Interviewer: The target is ribose-5-phosphate isomerase B: MKIAMACDHGGFHLKEHIKKYLEDKGIEVVDHGTYSEDSVDYPDYAAKLCEDITSGASGAQKGILICGTGIGISIAANKCKGIRAALCGDVFSAKMSREHNNANVLCMGERVLGVGLAEMITDAWLETEFAGGRHERRVNKIMDLEAK

The starting minibinder is: GLTPREIAAELVREELEPYRGANPEIFQKYANRVKDDAEKFAPGVSPRRRRSYFRMMARVYRDLLIDDLAEDRERRRARQ

Folding the sequences together gives this model.
Amino acid sequence: MKIAMACDHGGFHLKEHIKKYLEDKGIEVVDHGTYSEDSVDYPDYAAKLCEDITSGASGAQKGILICGTGIGISIAANKCKGIRAALCGDVFSAKMSREHNNANVLCMGERVLGVGLAEMITDAWLETEFAGGRHERRVNKIMDLEAK
Amino acid sequence: GLTPREIAAELVREELEPYRGANPEIFQKYANRVKDDAEKFAPGVSPRRRRSYFRMMARVYRDLLIDDLAEDRERRRARQ
Repeated sequence: MKIAMACDHGGFHLKEHIKKYLEDKGIEVVDHGTYSEDSVDYPDYAAKLCEDITSGASGAQKGILICGTGIGISIAANKCKGIRAALCGDVFSAKMSREHNNANVLCMGERVLGVGLAEMITDAWLETEFAGGRHERRVNKIMDLEAK
Repeated sequence: GLTPREIAAELVREELEPYRGANPEIFQKYANRVKDDAEKFAPGVSPRRRRSYFRMMARVYRDLLIDDLAEDRERRRARQ
């Protein structure tokens, strides 16, 4: 399994923590930055990660984006064609975003989540498969909005 | 106090039980998911907020249960 990751400066420490957490579990991480606490603009990093996923450049089909609250980077990601980004603040929401909404990008806020909760959210998100059925039709309607 | 699974069992009785009679198999599927997820996810929720959190979970699964029951009725109607 290969997972793309990116963050702004406000999500830098959580991104590094989750990256190591995933690597220790044998998951390959494609890290698009940022790489320090120096101030950067989160839409640039959302765009880099989203382009990697939609183009297939790295082979990662899912990604994780982190900023201070997760809100801004999630908004930016959802402007990218082909992306369904879910901002998750709890483990059940993470599960549902995959199972019902086929989210391909998880967004989290470093200032909102403790590291233990962030690990639980990430695990639930990565292990959950899309249910299909009636949910697929609804996801297709979401994607149709993008084509307009 | 009650374990996460015991809290979830109470919430299944409160939120899902009215639908058991329509299809016990579909009911049991979602009842198990409420209890299993409550036990699994409890560490991510402070003890004093667990009941309200698990109630939200139960209500989401109740909505899915209702949807599955509707689809089941449509399948039965289509065969008639």

Designer: Nothing here is measured; all structures and effects on binding are a model's predictions.

Interviewer: Does the binder replacement Tyr30Trp improve, impair or maintain binding?

Designer: It is predicted to impair it. Tyr30, on helix 2, only grazes the target's Arg134, and tryptophan finds no lasting contact. The binder's Asp37 also loses its salt bridge to target Lys95, which may explain the decline. The starting design remains the reference, the best so far, on which each mutant is built.

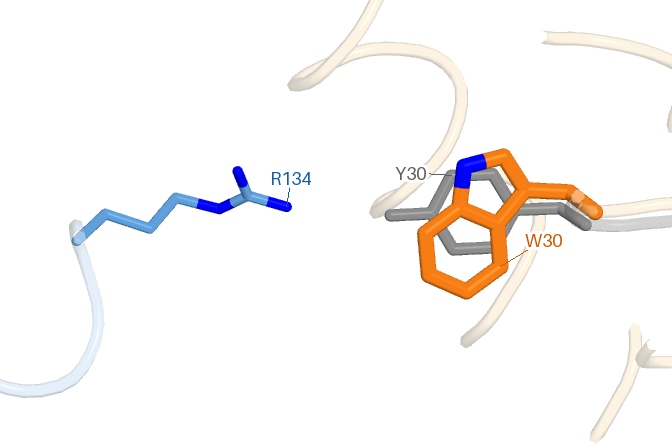
Tyr30Trp beside target Arg134, with the old side chain gray, the new one orange and the target blue. Dashes in these pictures mark polar contacts in a single prediction; the text counts only contacts that most of the models share.

Interviewer: In what direction, if any, would Tyr53His, Leu64Tyr and Asp67Ser together move binding?

Designer: Sharply downward, the model predicts, with no reliable placement of the binder. All three lie on helix 3. In the reference, Tyr53 hydrogen-bonds to target Asp90 and the backbone of Phe92, Leu64 rests against target His100, and Asp67 pairs with target Arg134. The loss could stem from any of them.

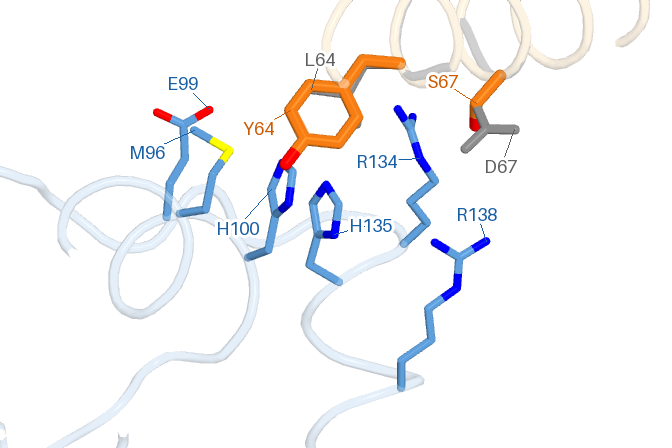
Leu64Tyr and Asp67Ser, overlaid on the reference pose near target His100 and Arg134.

Interviewer: Is Phe41Trp tolerated without loss of affinity?

Designer: No, predicted affinity falls steeply. Phe41, on helix 2, nestles against the target's Val91, Phe92 and Lys95, whereas the mutant has no dependable pose. Tryptophan is also aromatic, but its larger ring system may not fit there.

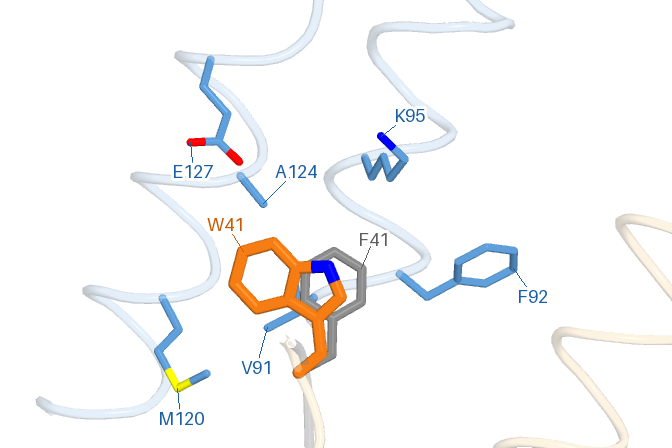
Phe41Trp among target Val91, Phe92 and Lys95.

Interviewer: After Arg33Glu, Phe41Glu and Asp67Ile, does the binder hold the target more or less avidly?

Designer: Far less avidly, in the model, and its position becomes uncertain. These replacements reverse the charge paired with target Glu99, put a carboxylate against the hydrophobic patch around target Phe92, and remove an acid from beside target Arg134. Each is plausibly harmful, but their effects cannot be separated.

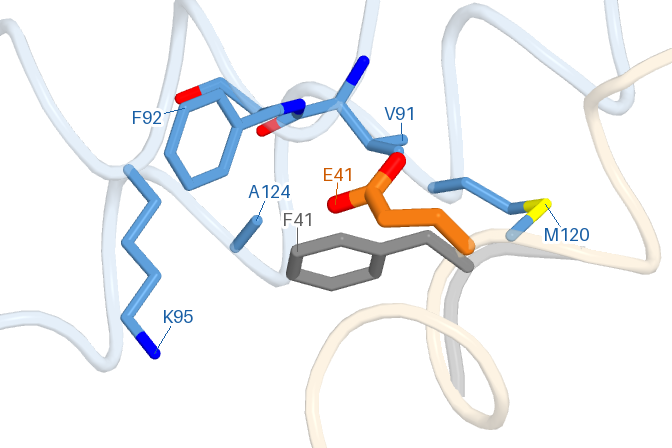
Phe41Glu, overlaid on the reference pose near target Val91, Phe92 and Lys95.

Interviewer: What would you anticipate from Arg33Asn, Leu64Lys and Glu71Gln?

Designer: A large predicted decline. The binder's Arg33 and Glu71 form salt bridges with target Glu99 and Arg134 respectively, which neutral amides cannot do. Lysine at 64 would also bring positive charge near that arginine, though without a credible pose any repulsion is conjecture.

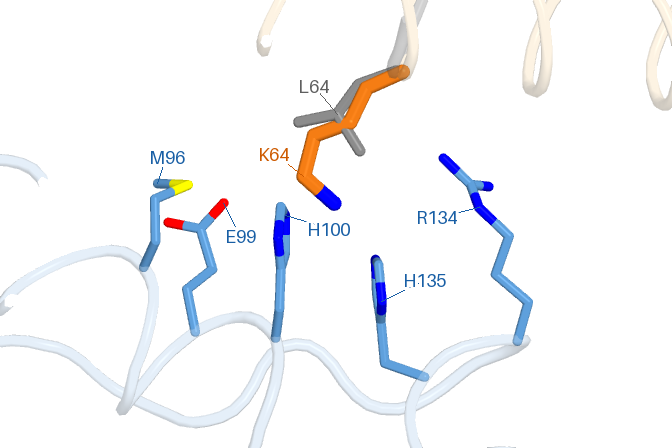
Leu64Lys, overlaid on the reference pose near target Glu99, His100 and Arg134.

Interviewer: Hypothetically, would Tyr61Val make binding worse or better?

Designer: Much worse, by prediction. Tyr61, on helix 3, lies against the target's Phe92, and with valine no convincing complex emerges. The short, branched side chain probably cannot cover that ring, and it is also less suited to a helix.

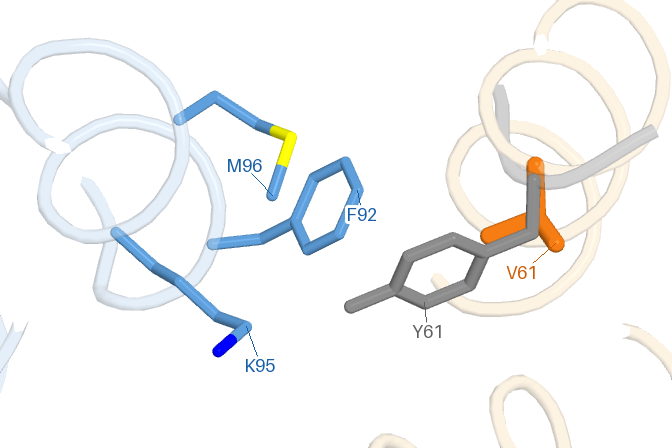
Tyr61Val beside target Phe92, Lys95 and Met96.

Interviewer: What is your estimate for Tyr61Phe with Asp67Ser and Glu71Gln: improved, impaired or maintained?

Designer: Modelled binding is severely impaired, with no settled pose. Phenylalanine keeps the ring that meets target Phe92, so I suspect the removal of two acids that pair with target Arg134. Still, the missing tyrosine hydroxyl cannot be ruled out.

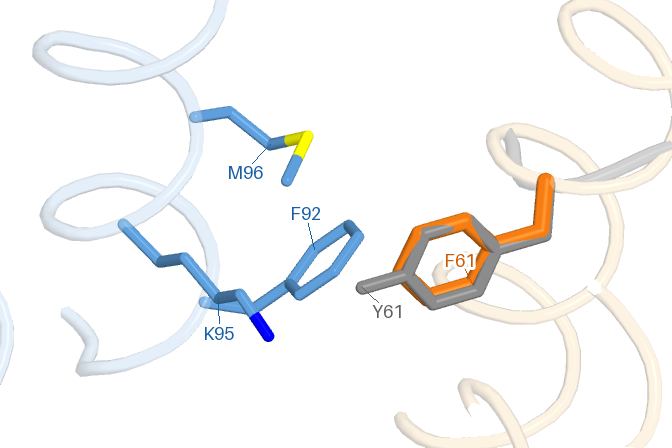
Tyr61Phe, overlaid on the reference pose near target Phe92, Lys95 and Met96.

Interviewer: Which way, if at all, does Met57Glu move binding?

Designer: Steeply downward in the prediction. Met57 is another helix 3 residue touching target Phe92, and the mutant cannot be placed with confidence. Burying a carboxylate against that ring would probably cost it its water with no charged partner in return.

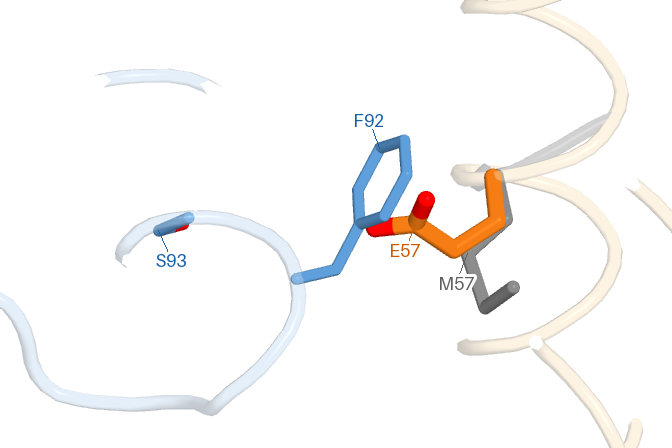
Met57Glu, overlaid on the reference pose near target Phe92 and Ser93.

Interviewer: Can the binder take Asp67Glu without losing affinity?

Designer: Yes, and predicted affinity even improves. Aspartate leans on target Arg134 and forms a salt bridge with it. Glutamate keeps both interactions and adds a bridge to target Arg138, presumably because its extra methylene gives it the reach. This mutant becomes the reference.

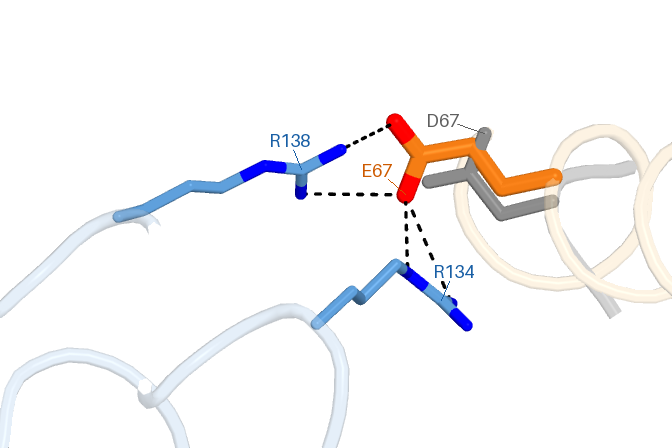
Asp67Glu beside target Arg134 and Arg138.

Interviewer: After Glu67Lys, is binding more or less avid?

Designer: Much less avid, according to the model. The acid that bridges the target's Arg134 and Arg138 becomes a positive group, and no clear binding mode remains. Lost attraction and added repulsion are the likely causes.

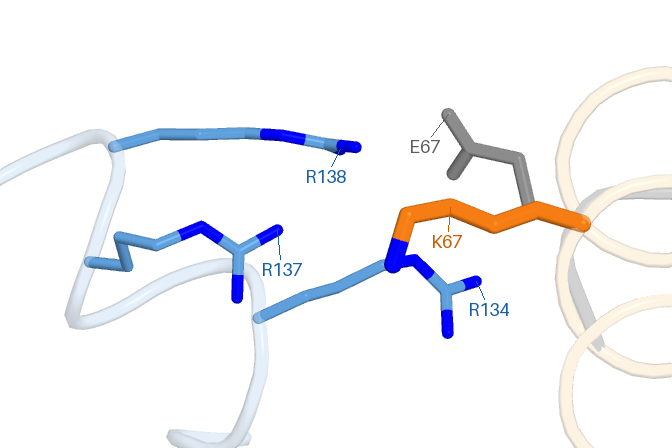
Glu67Lys, overlaid on the reference pose near target Arg134, Arg137 and Arg138.

Interviewer: What outcome would you anticipate for Tyr53Ile?

Designer: I expect a large decline. Tyr53 both presses against and hydrogen-bonds to the target's Asp90 and Phe92, while the mutant's pose is unresolved. Isoleucine has neither ring nor hydroxyl, which suggests that hydrophobicity alone is insufficient here.

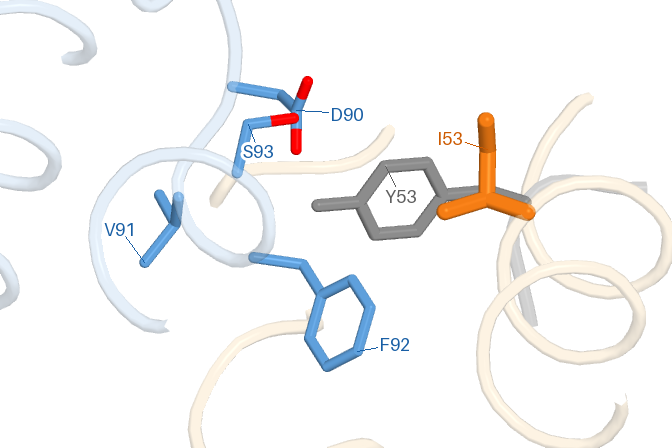
Tyr53Ile beside target Asp90, Val91 and Phe92.

Interviewer: Would Tyr53Ala, Tyr61Pro and Glu67Gln make a worse or better binder?

Designer: A far worse one, as computed, with no trustworthy pose. Two rings disappear from around target Phe92, along with a charge facing the target's arginines. Proline may also distort helix 3, so there are several possible causes.

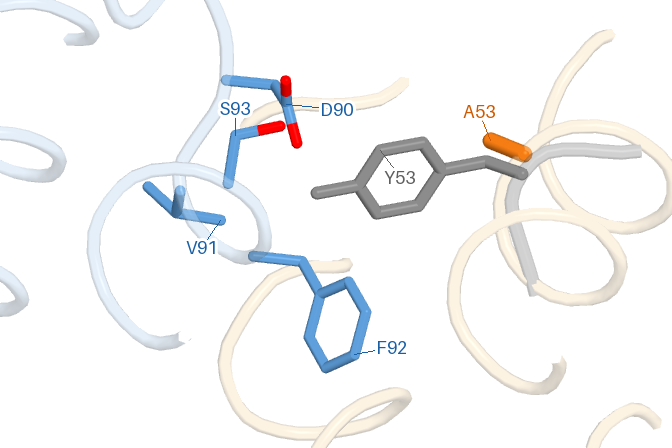
Tyr53Ala, overlaid on the reference pose near target Asp90 and Phe92.

Interviewer: Would you estimate that Leu64Asp improves, impairs or maintains binding?

Designer: It improves predicted binding. Leucine simply rests on target His100. Aspartate hydrogen-bonds to that histidine and engages target Arg134 through a salt bridge and a backbone hydrogen bond. These gains apparently outweigh sitting near the negative charge of target Glu99. Asp64 joins Glu67 in the reference.

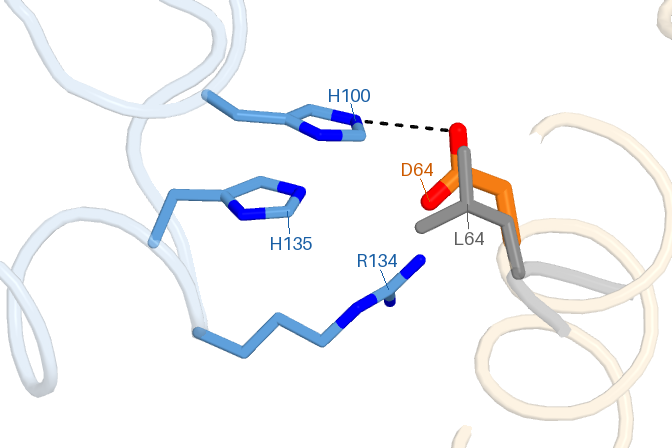
Leu64Asp among target His100, Arg134 and His135.

Interviewer: In what direction, if any, does Tyr30Glu shift binding?

Designer: Predicted binding stays about where it is. Tyrosine's glancing touch on target Arg134 is lost, and glutamate finds no stable partner, so merely adding an acid nearby seems insufficient. The binder's Arg33 also comes near the similarly charged target Lys95. The reference keeps Tyr30.

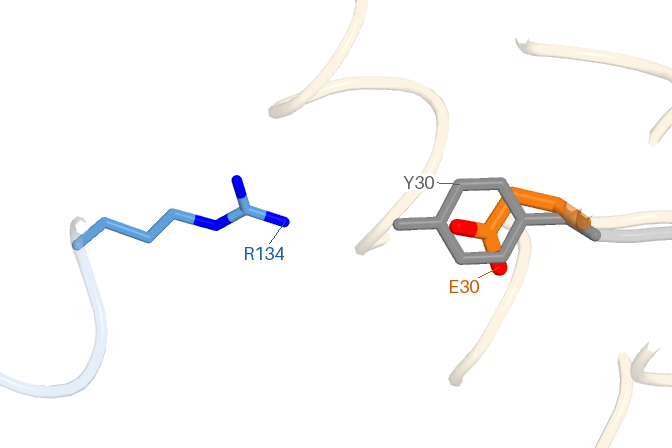
Tyr30Glu near target Arg134.

Interviewer: Are Lys40Glu, Met56Pro and Glu71Asp tolerated together?

Designer: No, much of the predicted affinity is lost. On helix 2, Lys40's salt bridge with target Glu127 gives way to two neighbouring negative charges. Proline loses Met56's contact with target Phe92 and may bend helix 3. Asp71 still pairs with target Arg134, making the other two likelier causes. The binder's Asp64 is no longer close to target Glu99, but any relief is evidently too small.

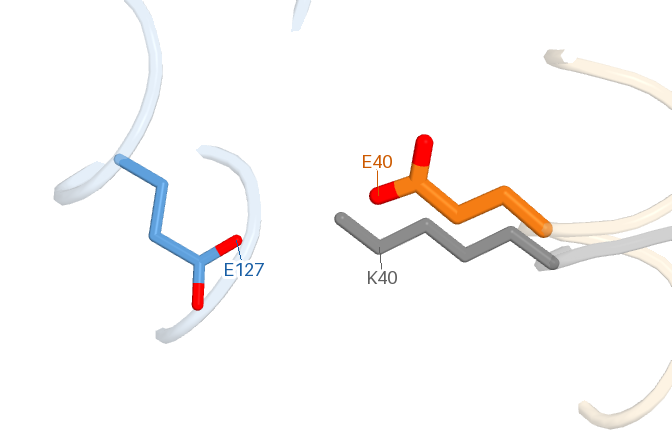
Lys40Glu beside target Glu127.

Interviewer: With Gly44Ala, Met56Tyr and Asp64Glu, does it bind more or less avidly?

Designer: More avidly, the model suggests. On helix 2, Gly44 scarcely reaches target Leu117 and Met120, whereas alanine sits against Val91 and Met120. Tyr56 keeps methionine's contact with target Phe92 and adds a hydrogen bond to target Ser93.

Glu64 retains both links to target Arg134, trades the hydrogen bond to target His100 for packing, and gains one to target His135. It also avoids aspartate's closeness to target Glu99. Elsewhere, the binder's Tyr53, Val60 and Glu71 gain packing against target Val91, Met96 and Arg134 respectively, while Pro43 leaves target Met120. No single replacement can take the credit, and all three enter the reference.

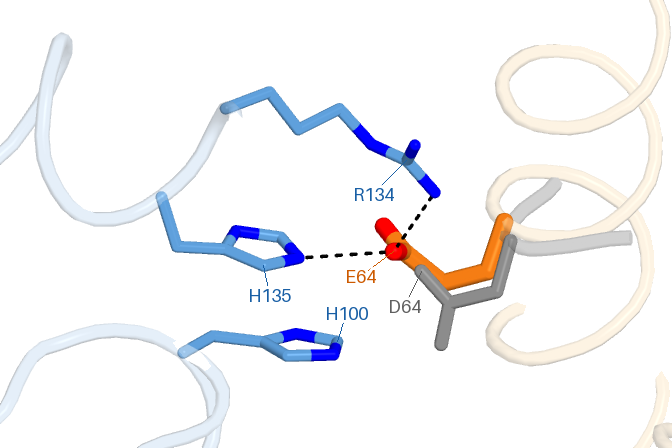
Asp64Glu among target His100, Arg134 and His135.

Interviewer: What do you anticipate for Met57Gln, Glu67Asn and Asp68Asn?

Designer: A steep decline in predicted binding, with no well-defined complex. The binder's Glu67 and Asp68 both pair with target Arg134, and Glu67 with Arg138 too. Asparagines can hydrogen-bond but lack the charge, while glutamine makes a contact with target Phe92 more polar. Either region could be responsible.

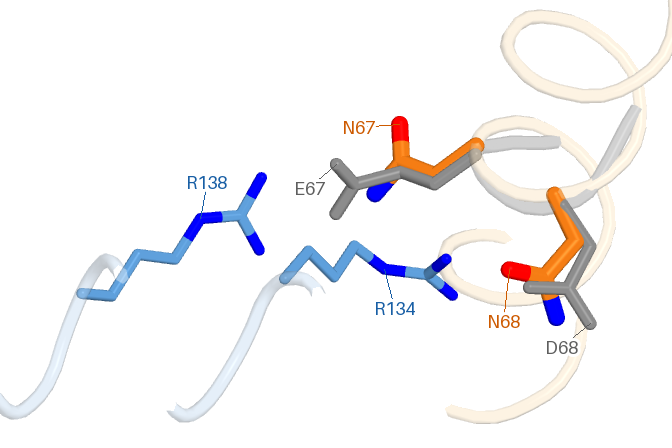
Glu67Asn and Asp68Asn, overlaid on the reference pose near target Arg134 and Arg138.

Interviewer: Hypothetically, would Glu10Asp, Asn23Ser and Arg33Lys make binding worse or better?

Designer: Neither; the prediction is about the same. Position 10 on helix 1 and position 23 in a loop make no persistent target contact before or after. Lysine at 33 preserves arginine's salt bridge to target Glu99. These replacements are not carried forward.

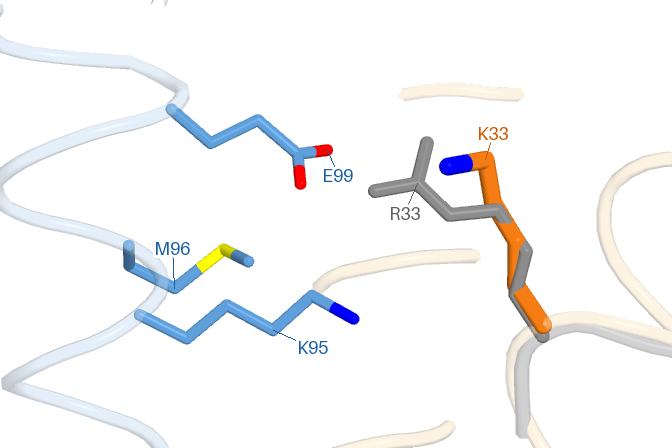
Arg33Lys near target Lys95, Met96 and Glu99.

Interviewer: Which design comes out best overall?

Designer: The one carrying Gly44Ala, Met56Tyr, Leu64Glu and Asp67Glu relative to the start. It is predicted to bind far better than the starting design, with a confidently modelled interface.

Its sequence is: GLTPREIAAELVREELEPYRGANPEIFQKYANRVKDDAEKFAPAVSPRRRRSYFRYMARVYRDELIEDLAEDRERRRARQ

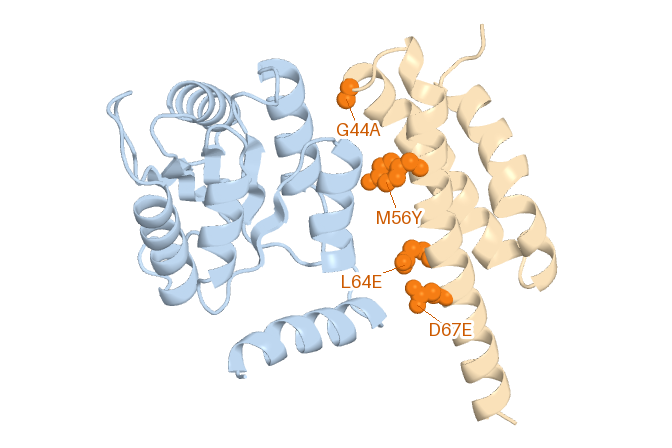
The final complex, with the target pale blue, the binder pale orange and the side chains that differ from the start as orange spheres.

Interviewer: What does this target want from a binder?

Designer: The predictions favor a hydrophobic, largely aromatic cradle around the target's Phe92, formed by binder Phe41, Tyr53, Tyr56, Met57, Val60 and Tyr61. Tyr53 and Tyr56 add hydrogen bonds, and the small Ala44 meets target Val91 and Met120.

They also favor acids at binder positions 64, 67, 68 and 71, facing target Arg134 and its neighbours. The clearest evidence is for an acid at 64 and the longer glutamate at 67. Along helix 2, the best design matches charges, with positive residues at 33 and 40 facing target Glu99 and Glu127, and Asp37 facing target Lys95.

They argue against tryptophan at 30 or 41, isoleucine at 53, valine at 61, an acid at 57 and a positive charge at 67. Neutralizing the acidic cluster or putting proline in helix 3 also looks unfavorable, though that evidence comes only from combined replacements.